Interviewer: A tyrosine sits on a loop at this site on the target, a Rieske 2Fe-2S domain-containing protein from Acidobacteriota.

The target reads: MVRVTTLTSLPPGTMIPATIDGKDLVICNDQGTVHAFDGLCPHRNGPLWQGNFVDGRIVCPWHAWEFRCDKGCLDYNSDITLTRYPVVIQGDDVFVDA

The starting binder, a nanobody, reads: QVQLQESGGGLVQAGGSLRLSCAASGTTISDSTLGWYRQAPGKEREFVAAILDDRYIFYADSVKGRFTISRDNAKNTVYLQMNSLKPEDTAVYYCAVKTFDTSLREYYAYWGQGTQVTVSS

Predicted structure:
């Protein structure tokens, strides 16, 4: 488990990048619940950490593919998923197991 | 300025067909995610169909096999062919054009005003 941020630095409705062992991740807070995903878009490996976070959706900067933070899947088709990593919150600290 | 205008809605009997059009101006649809959404009274807006980057087409399970999304880039227009219509398809249908501006690092979603589709039994 690696501490990647604090809840203070990741308010609801925001997304941040993280790097663990050379893997680029996105960490999003959807309405108070924190999720962590692989940062590569399953379409063409677009860098999700360079995109936007809008209304609970991670938006890829290459082709505007939209992934739900809460479900870890494409907004248009739940069969297309992001790799999810476990998240543990202790106090204000956010830990991710990638 | 970006404008989207839906047309082709109306009243149709169950089993009938309609073709919706969405003409875009102020943006080019060829590089965008294009979608149709619908909203019935008292319900949240729901996904119907999308074309992602001209190659990937998705449909909601409730419309698969009955609806076909398509585009004409020369006319800057997206279409929804709706066949075998059911009363449950009654809704206001909205088109959406969604894009990411890499120079500004900003996401934009543009919506039309909607067109009513009413399917009577």
């Amino acid at each position: 488990m690696v501490r990647v941020t604090t809840l203070t630095s990741l308010p609801p409705g925001t997304m941040i990048p993280a790097t663990i062992d050379g893997k680029d991740l996105v960490i999003c807070n959807d309405q108070g619940t924190v999720h962590a995903f692989d940062g590569l878009c399953p379409h063409r490996n677009g860098p999700l950490w360079q995109g936007n976070f809008v209304d609970g959706r991670i938006v890829c900067p290459w082709h505007a593919w939209e992934f739900r933070c809460d479900k870890g899947c494409l907004d248009y088709n739940s069969d297309i998923t992001l790799t999810r990593y476990p998240v543990v919150i202790q106090g204000d600290d956010v830990f991710v197991d990638a | 300025q970006v404008q989207l205008q839906e047309s082709g809605g109306g009243l149709v009997q169950a089993g009938g067909s309609l073709r919706l059009s969405c003409a875009a101006s102020g943006t080019t649809i060829s590089d965008s995610t294009l979608g149709w959404y619908r909203q019935a009274p008292g319900k949240e807006r729901e996904f119907v169909a999308a074309i992602l980057d001209d190659r990937y087409i998705f449909y909601a399970d409730s419309v698969k096999g009955r609806f076909t999304i398509s585009r004409d880039n020369a006319k800057n227009t997206v279409y929804l062919q709706m066949n075998s219509l059911k009363p449950e398809d009654t809704a206001v249908y909205y088109c959406a054009v969604k894009t990411f501006d890499t120079s500004l690092r900003e996401y934009y979603a543009y919506w039309g005003q909607g067109t009513q589709v009413t399917v009577s039994s």

How should I interpret your answers?

Designer: Every structure and binding effect here is a computed prediction, not a laboratory finding. Numbering runs sequentially along each chain. Each step changes the binder and is compared with the template, the best design so far.

Interviewer: Assume we change phenylalanine 100 to serine. Is binding predicted to drop?

Designer: Yes, steeply. In CDR3, Phe100 rests against the target's Gly51, Asn52 and Pro61, while the serine variant has no reliable placement. Serine is probably too small to cover that patch.

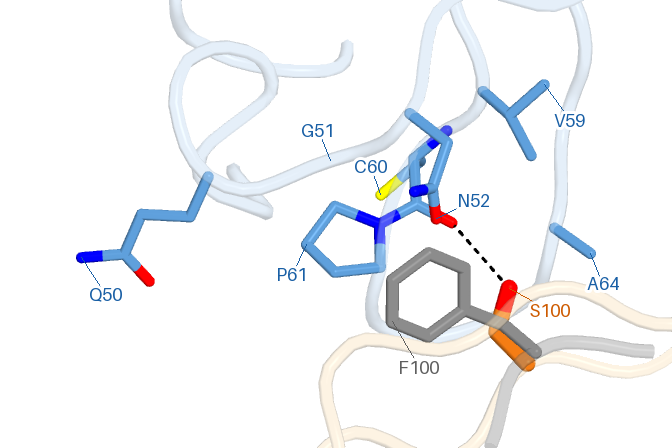
Phenylalanine 100 to serine near Gly51, Asn52 and Pro61, with the old side chain gray, the new one orange and target residues blue. Throughout, dashed lines are the polar contacts of just the one model drawn; the description keeps to bonds found in a majority of the models.

Interviewer: Tell me if threonine 99 to lysine, with phenylalanine 100 to tryptophan, compromises predicted binding.

Designer: Yes, severely. Thr99 only grazes the target's Ala64, and with both substitutions the binder's position becomes uncertain. Either the added charge or the larger ring could be responsible.

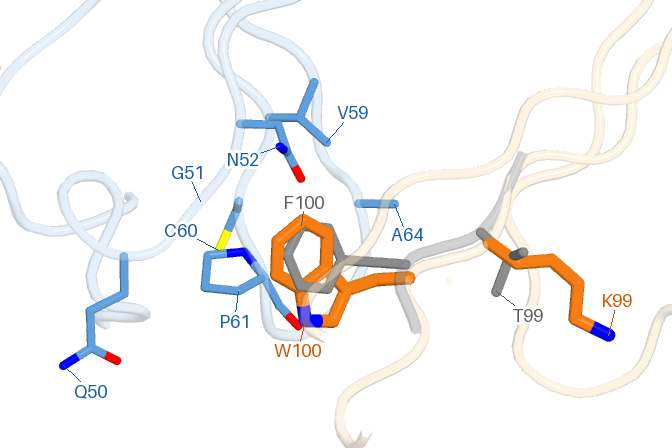
Threonine 99 to lysine and phenylalanine 100 to tryptophan, near the target's Asn52, Pro61 and Ala64.

Interviewer: Is predicted binding better after tyrosine 107 to valine, or not?

Designer: It's far worse. Tyr107, in CDR3, lies across the target's Asn52, Val54, Val59 and Glu66, hydrogen bonding to Glu66 and, through its backbone, to Asn52. Valine yields no dependable complex, perhaps because it cannot span those strands.

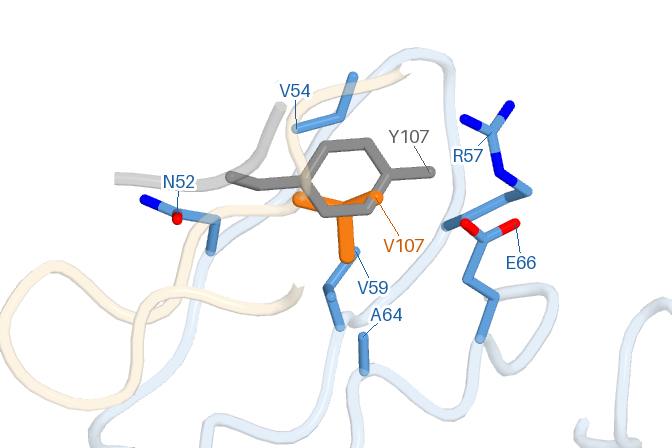
Tyrosine 107 to valine, overlaid on the earlier pose beside the target's Asn52, Val59 and Glu66.

Interviewer: Suppose we change alanine 50 to tyrosine. Is binding expected to fall?

Designer: Yes, it is. Ala50, in CDR2, sits against the target's loop tyrosine, Tyr76, as does the binder's framework residue Phe47. The variant's placement is doubtful, and I suspect there is no room for another ring.

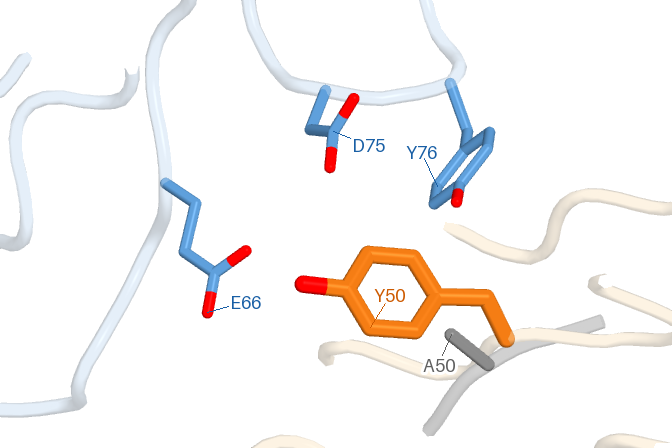
Alanine 50 to tyrosine beside the target's Glu66, Asp75 and Tyr76.

Interviewer: Does phenylalanine 100 to tyrosine compromise modelled binding?

Designer: No, it stays about level. The ring still meets the target's Gly51 and Pro61, and now hydrogen bonds to Asn52 and the Gln50 backbone. Those bonds may only repay the cost of taking a hydroxyl out of water. The template keeps phenylalanine.

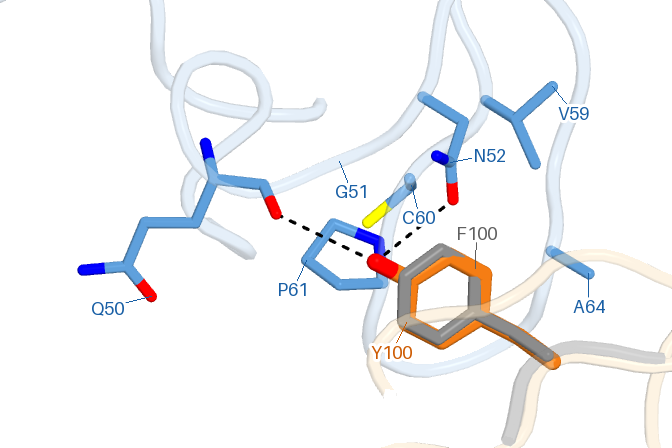
Phenylalanine 100 to tyrosine among the target's Gln50, Gly51, Asn52 and Pro61.

Interviewer: Is predicted binding any better after leucine 52 to isoleucine?

Designer: No, much worse. The binder's Leu52, in CDR2, nestles among the target's Trp65, Leu74 and Tyr76, whereas isoleucine leaves the docking unresolved. Both are equally large and greasy, so branching nearer the backbone probably spoils the fit.

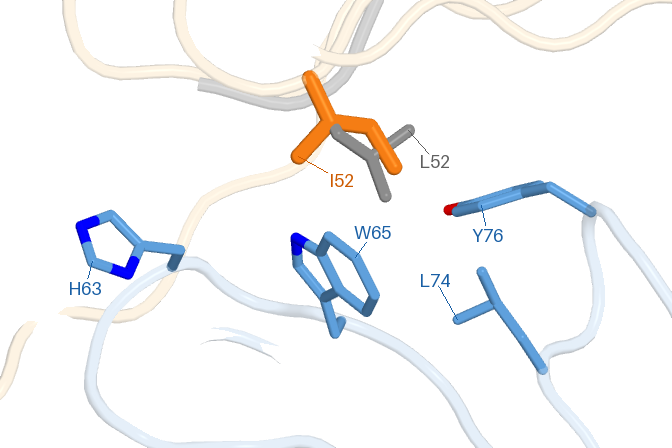
Leucine 52 to isoleucine beside the target's Trp65, Leu74 and Tyr76.

Interviewer: Assume threonine 33 to valine is introduced. Is binding predicted to drop?

Designer: No, it's predicted to rise. Thr33, in CDR1, touches the target's Tyr76 and hydrogen bonds to its His63 backbone. Valine gives up that bond, keeps Tyr76 and adds Ala64. The binder's Tyr107 also reaches Ala64, while its Asp53 leaves His63. A methyl seems to suit this nonpolar spot better than a hydroxyl, and Val33 enters the template.

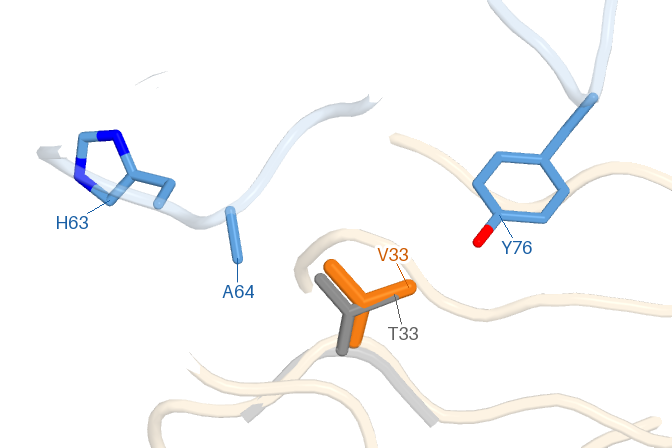
Threonine 33 to valine near the target's His63, Ala64 and Tyr76.

Interviewer: Tell me if tyrosine 107 to phenylalanine weakens computed binding.

Designer: It doesn't; it strengthens it. The hydrogen bond to the target's Glu66 and the contact with Val54 go, but the ring remains against Asn52, Val59, Ala64 and Glu66. The backbone bond to Asn52 survives, and the binder's Arg105 adds its own. The ring apparently matters more than the hydroxyl. Phe107 is carried forward.

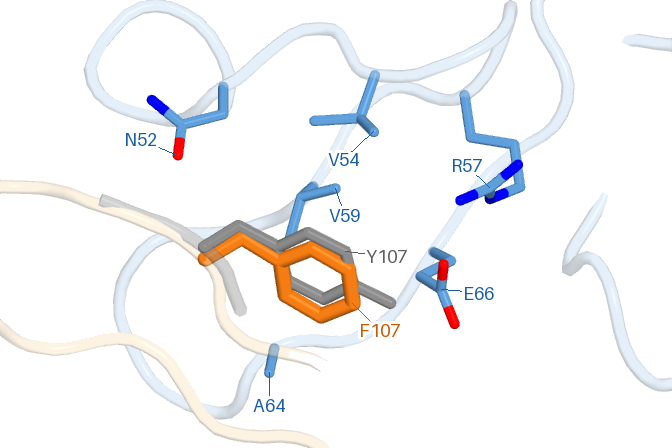
Tyrosine 107 to phenylalanine over the target's Asn52, Val59, Ala64 and Glu66.

Interviewer: Is modelled binding better after arginine 105 to glutamine, or not?

Designer: Not better; about unchanged. Both residues bond to the target's Asn52 through the CDR3 backbone, which may explain why the side chain matters little. Elsewhere, the binder's Arg55 approaches the target's similarly charged Arg44. Arg105 stays.

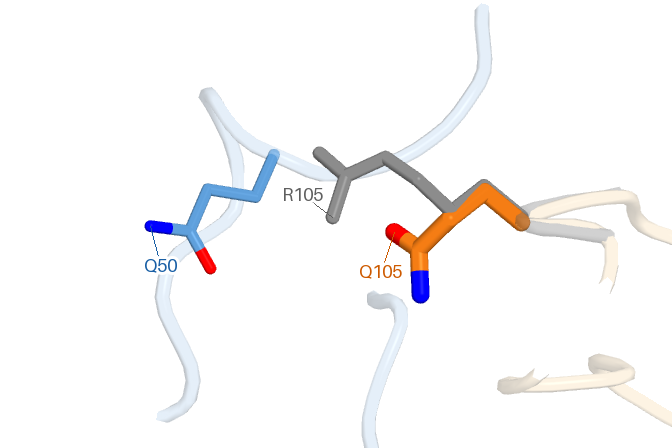
Arginine 105 to glutamine near the target's Gln50.

Interviewer: Say the step is phenylalanine 100 to glutamate. Is binding expected to drop?

Designer: Yes, sharply. The ring's contacts with the target's Gly51, Asn52 and Pro61 give way to an uncertain arrangement. A carboxylate is costly to bury, and that patch offers no positive partner, which could explain it.

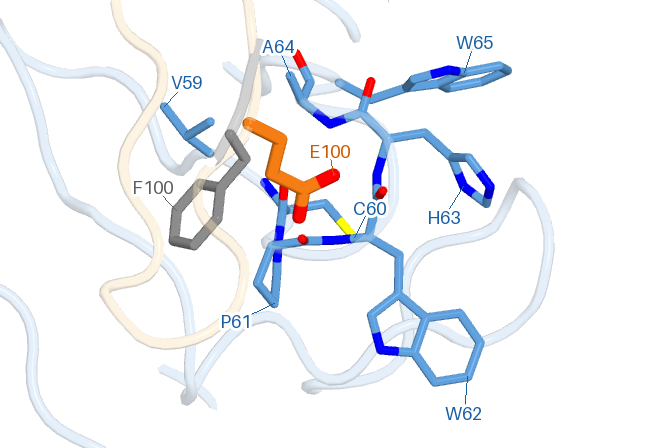
Phenylalanine 100 to glutamate, overlaid on the earlier pose near the target's Pro61, Trp62 and His63.

Interviewer: Tell me if phenylalanine 107 to histidine compromises predicted binding.

Designer: Yes, badly. Histidine touches the target's Val59 and hydrogen bonds to Glu66, but loses Ala64 and Asn52, backbone bond included. The binder's Arg105 now leans on Gln50. A smaller, polar ring seems a poor cover for these strands.

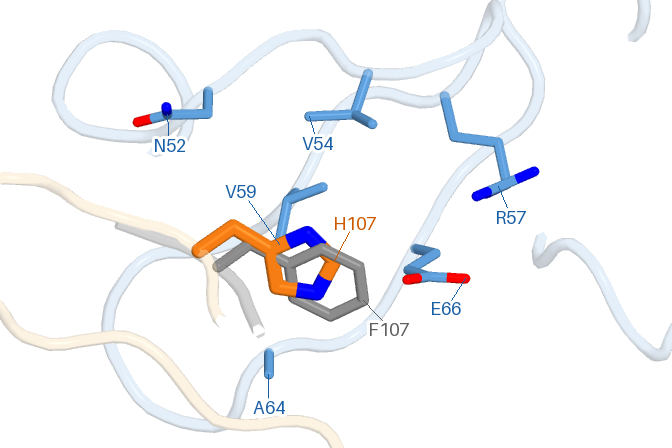
Phenylalanine 107 to histidine beside the target's Asn52, Val59 and Glu66.

Interviewer: Does computed binding improve after phenylalanine 100 to proline?

Designer: No, it's far worse. Proline meets the target's His63 and Ala64 instead of Gly51, Asn52 and Pro61, and the binder's Phe107 loses its backbone bond to Asn52. Besides removing the aromatic ring, proline may reshape CDR3.

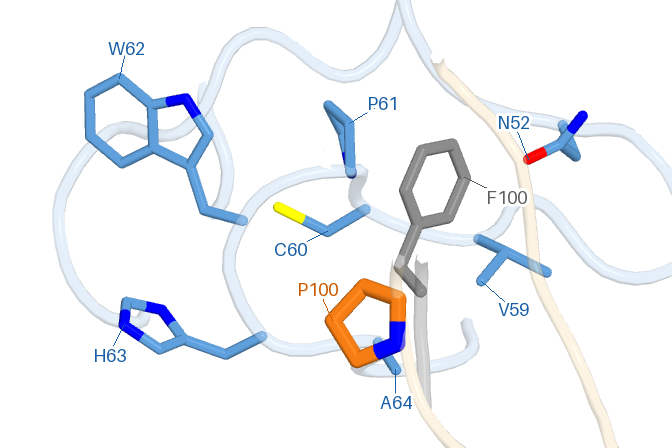
Phenylalanine 100 to proline near the target's Pro61, His63 and Ala64.

Interviewer: Assume we change lysine 98 to asparagine. Is binding predicted to fall?

Designer: Yes, a long way. In the template, CDR3's Lys98 forms a salt bridge with the target's Glu66 and a hydrogen bond with Tyr76. Asparagine gives no trustworthy complex, presumably lacking the charge and reach to replace them.

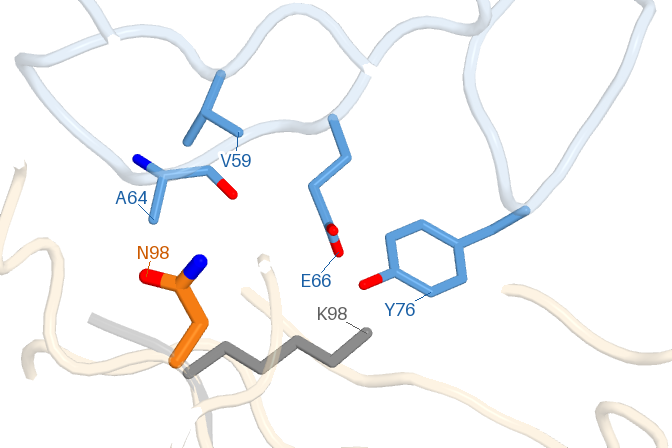
Lysine 98 to asparagine, overlaid on the earlier pose near the target's Glu66 and Tyr76.

Interviewer: Does phenylalanine 58 to histidine compromise modelled binding?

Designer: Yes, it weakens it. Phe58, in CDR2, covers the target's Leu74, Tyr76, Asn77 and Ile80. Histidine gains a hydrogen bond to Asn77 but loses Ile80, apparently a poor trade on this mostly hydrophobic surface.

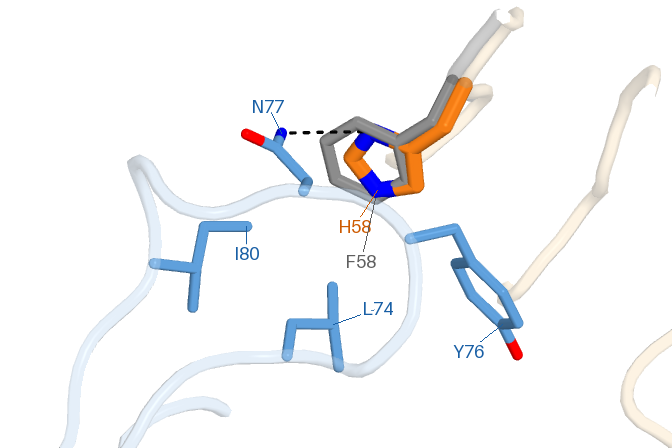
Phenylalanine 58 to histidine against the target's Leu74, Tyr76, Asn77 and Ile80.

Interviewer: Is predicted binding better after tyrosine 56 to valine together with phenylalanine 107 to isoleucine, or not?

Designer: It's much worse. Tyr56, in CDR2, lies against the target's His43, Trp65 and Ile80, while Phe107 covers the strands around Val59. Without those rings, no convincing placement emerges. Lost surface is a plausible cause, though this step cannot apportion the blame.

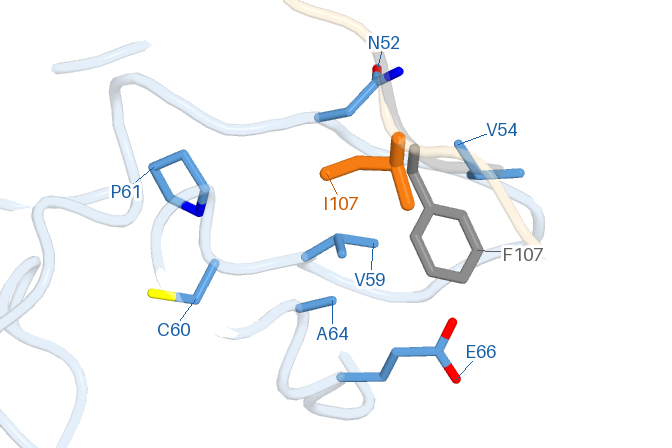
Phenylalanine 107 to isoleucine near the target's Asn52, Val59, Ala64 and Glu66.

Interviewer: Suppose the substitution is tyrosine 56 to alanine. Is binding expected to drop?

Designer: Yes, heavily. Alanine makes no lasting contact with the target. The binder's Leu52 also loses Leu74, and its Asp53 trades a hydrogen bond to His43 for one to Trp65 and touches His63. The tyrosine seems both to supply contact and to steady its neighbours.

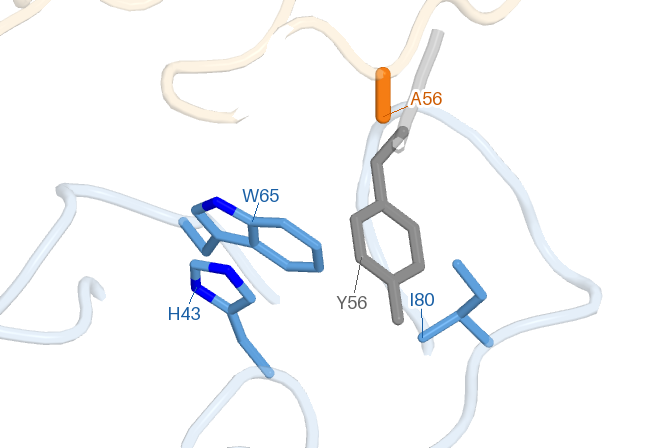
Tyrosine 56 to alanine near the target's His43, Trp65 and Ile80.

Interviewer: Tell me if threonine 99 to asparagine, with threonine 102 to arginine, compromises predicted binding.

Designer: It doesn't; it improves it. In CDR3, Asn99 only brushes the target's Ala64, as threonine does. Thr102 hardly reaches Pro61, whereas arginine lies against Trp62 and hydrogen bonds to the backbones of Pro61 and Trp62. Meanwhile the binder's Tyr56 loses Ile80, and its Arg55 nears the target's Arg44. Arginine's reach could explain the gain, but neither substitution is tested alone. Both join the template.

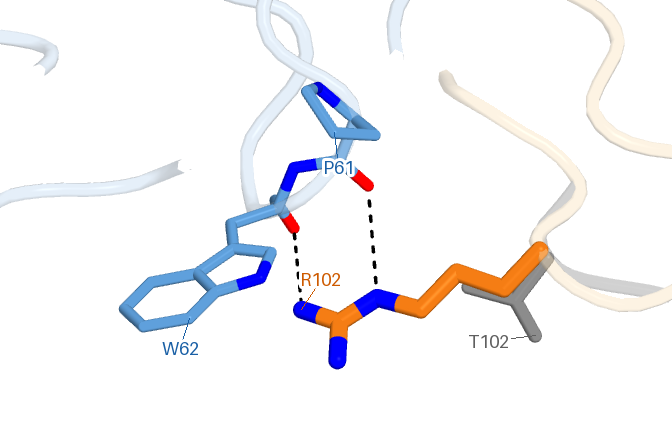
Threonine 102 to arginine beside the target's Pro61 and Trp62.

Interviewer: Which design comes out best overall?

Designer: The one carrying Val33, Asn99, Arg102 and Phe107. It is predicted to bind far better than the start, and its interface is modelled with confidence.

Its sequence is: QVQLQESGGGLVQAGGSLRLSCAASGTTISDSVLGWYRQAPGKEREFVAAILDDRYIFYADSVKGRFTISRDNAKNTVYLQMNSLKPEDTAVYYCAVKNFDRSLREFYAYWGQGTQVTVSS

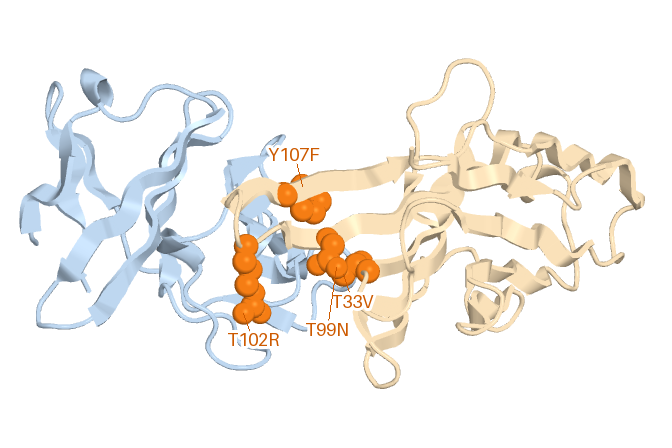
The whole final complex, with the target pale blue, the binder pale orange and side chains that differ from the start as orange spheres.

Interviewer: So what does this target want from a binder?

Designer: The predictions favor closely fitted, nonpolar side chains around the target's Tyr76: valine at binder position 33, a small alanine at 50, leucine at 52 and phenylalanine at 58. They also favor tyrosine at 56 against Trp65, phenylalanine or tyrosine at 100 beside Pro61, and phenylalanine at 107 over Val59 and Ala64.

Among polar contacts, they favor lysine at 98 paired with the target's Glu66, and CDR3 backbone bonds to Asn52, with either arginine or glutamine at 105. Arginine at 102 looks useful against Trp62, with the caveat that it comes with Asn99.

They argue against shrinking the rings at 56, 100 and 107, putting a charge or proline at 100, crowding position 50, using isoleucine at 52, or removing the lysine at 98. At 58 and 107, they favor keeping hydrophobic coverage over the hydrogen bond a histidine offers.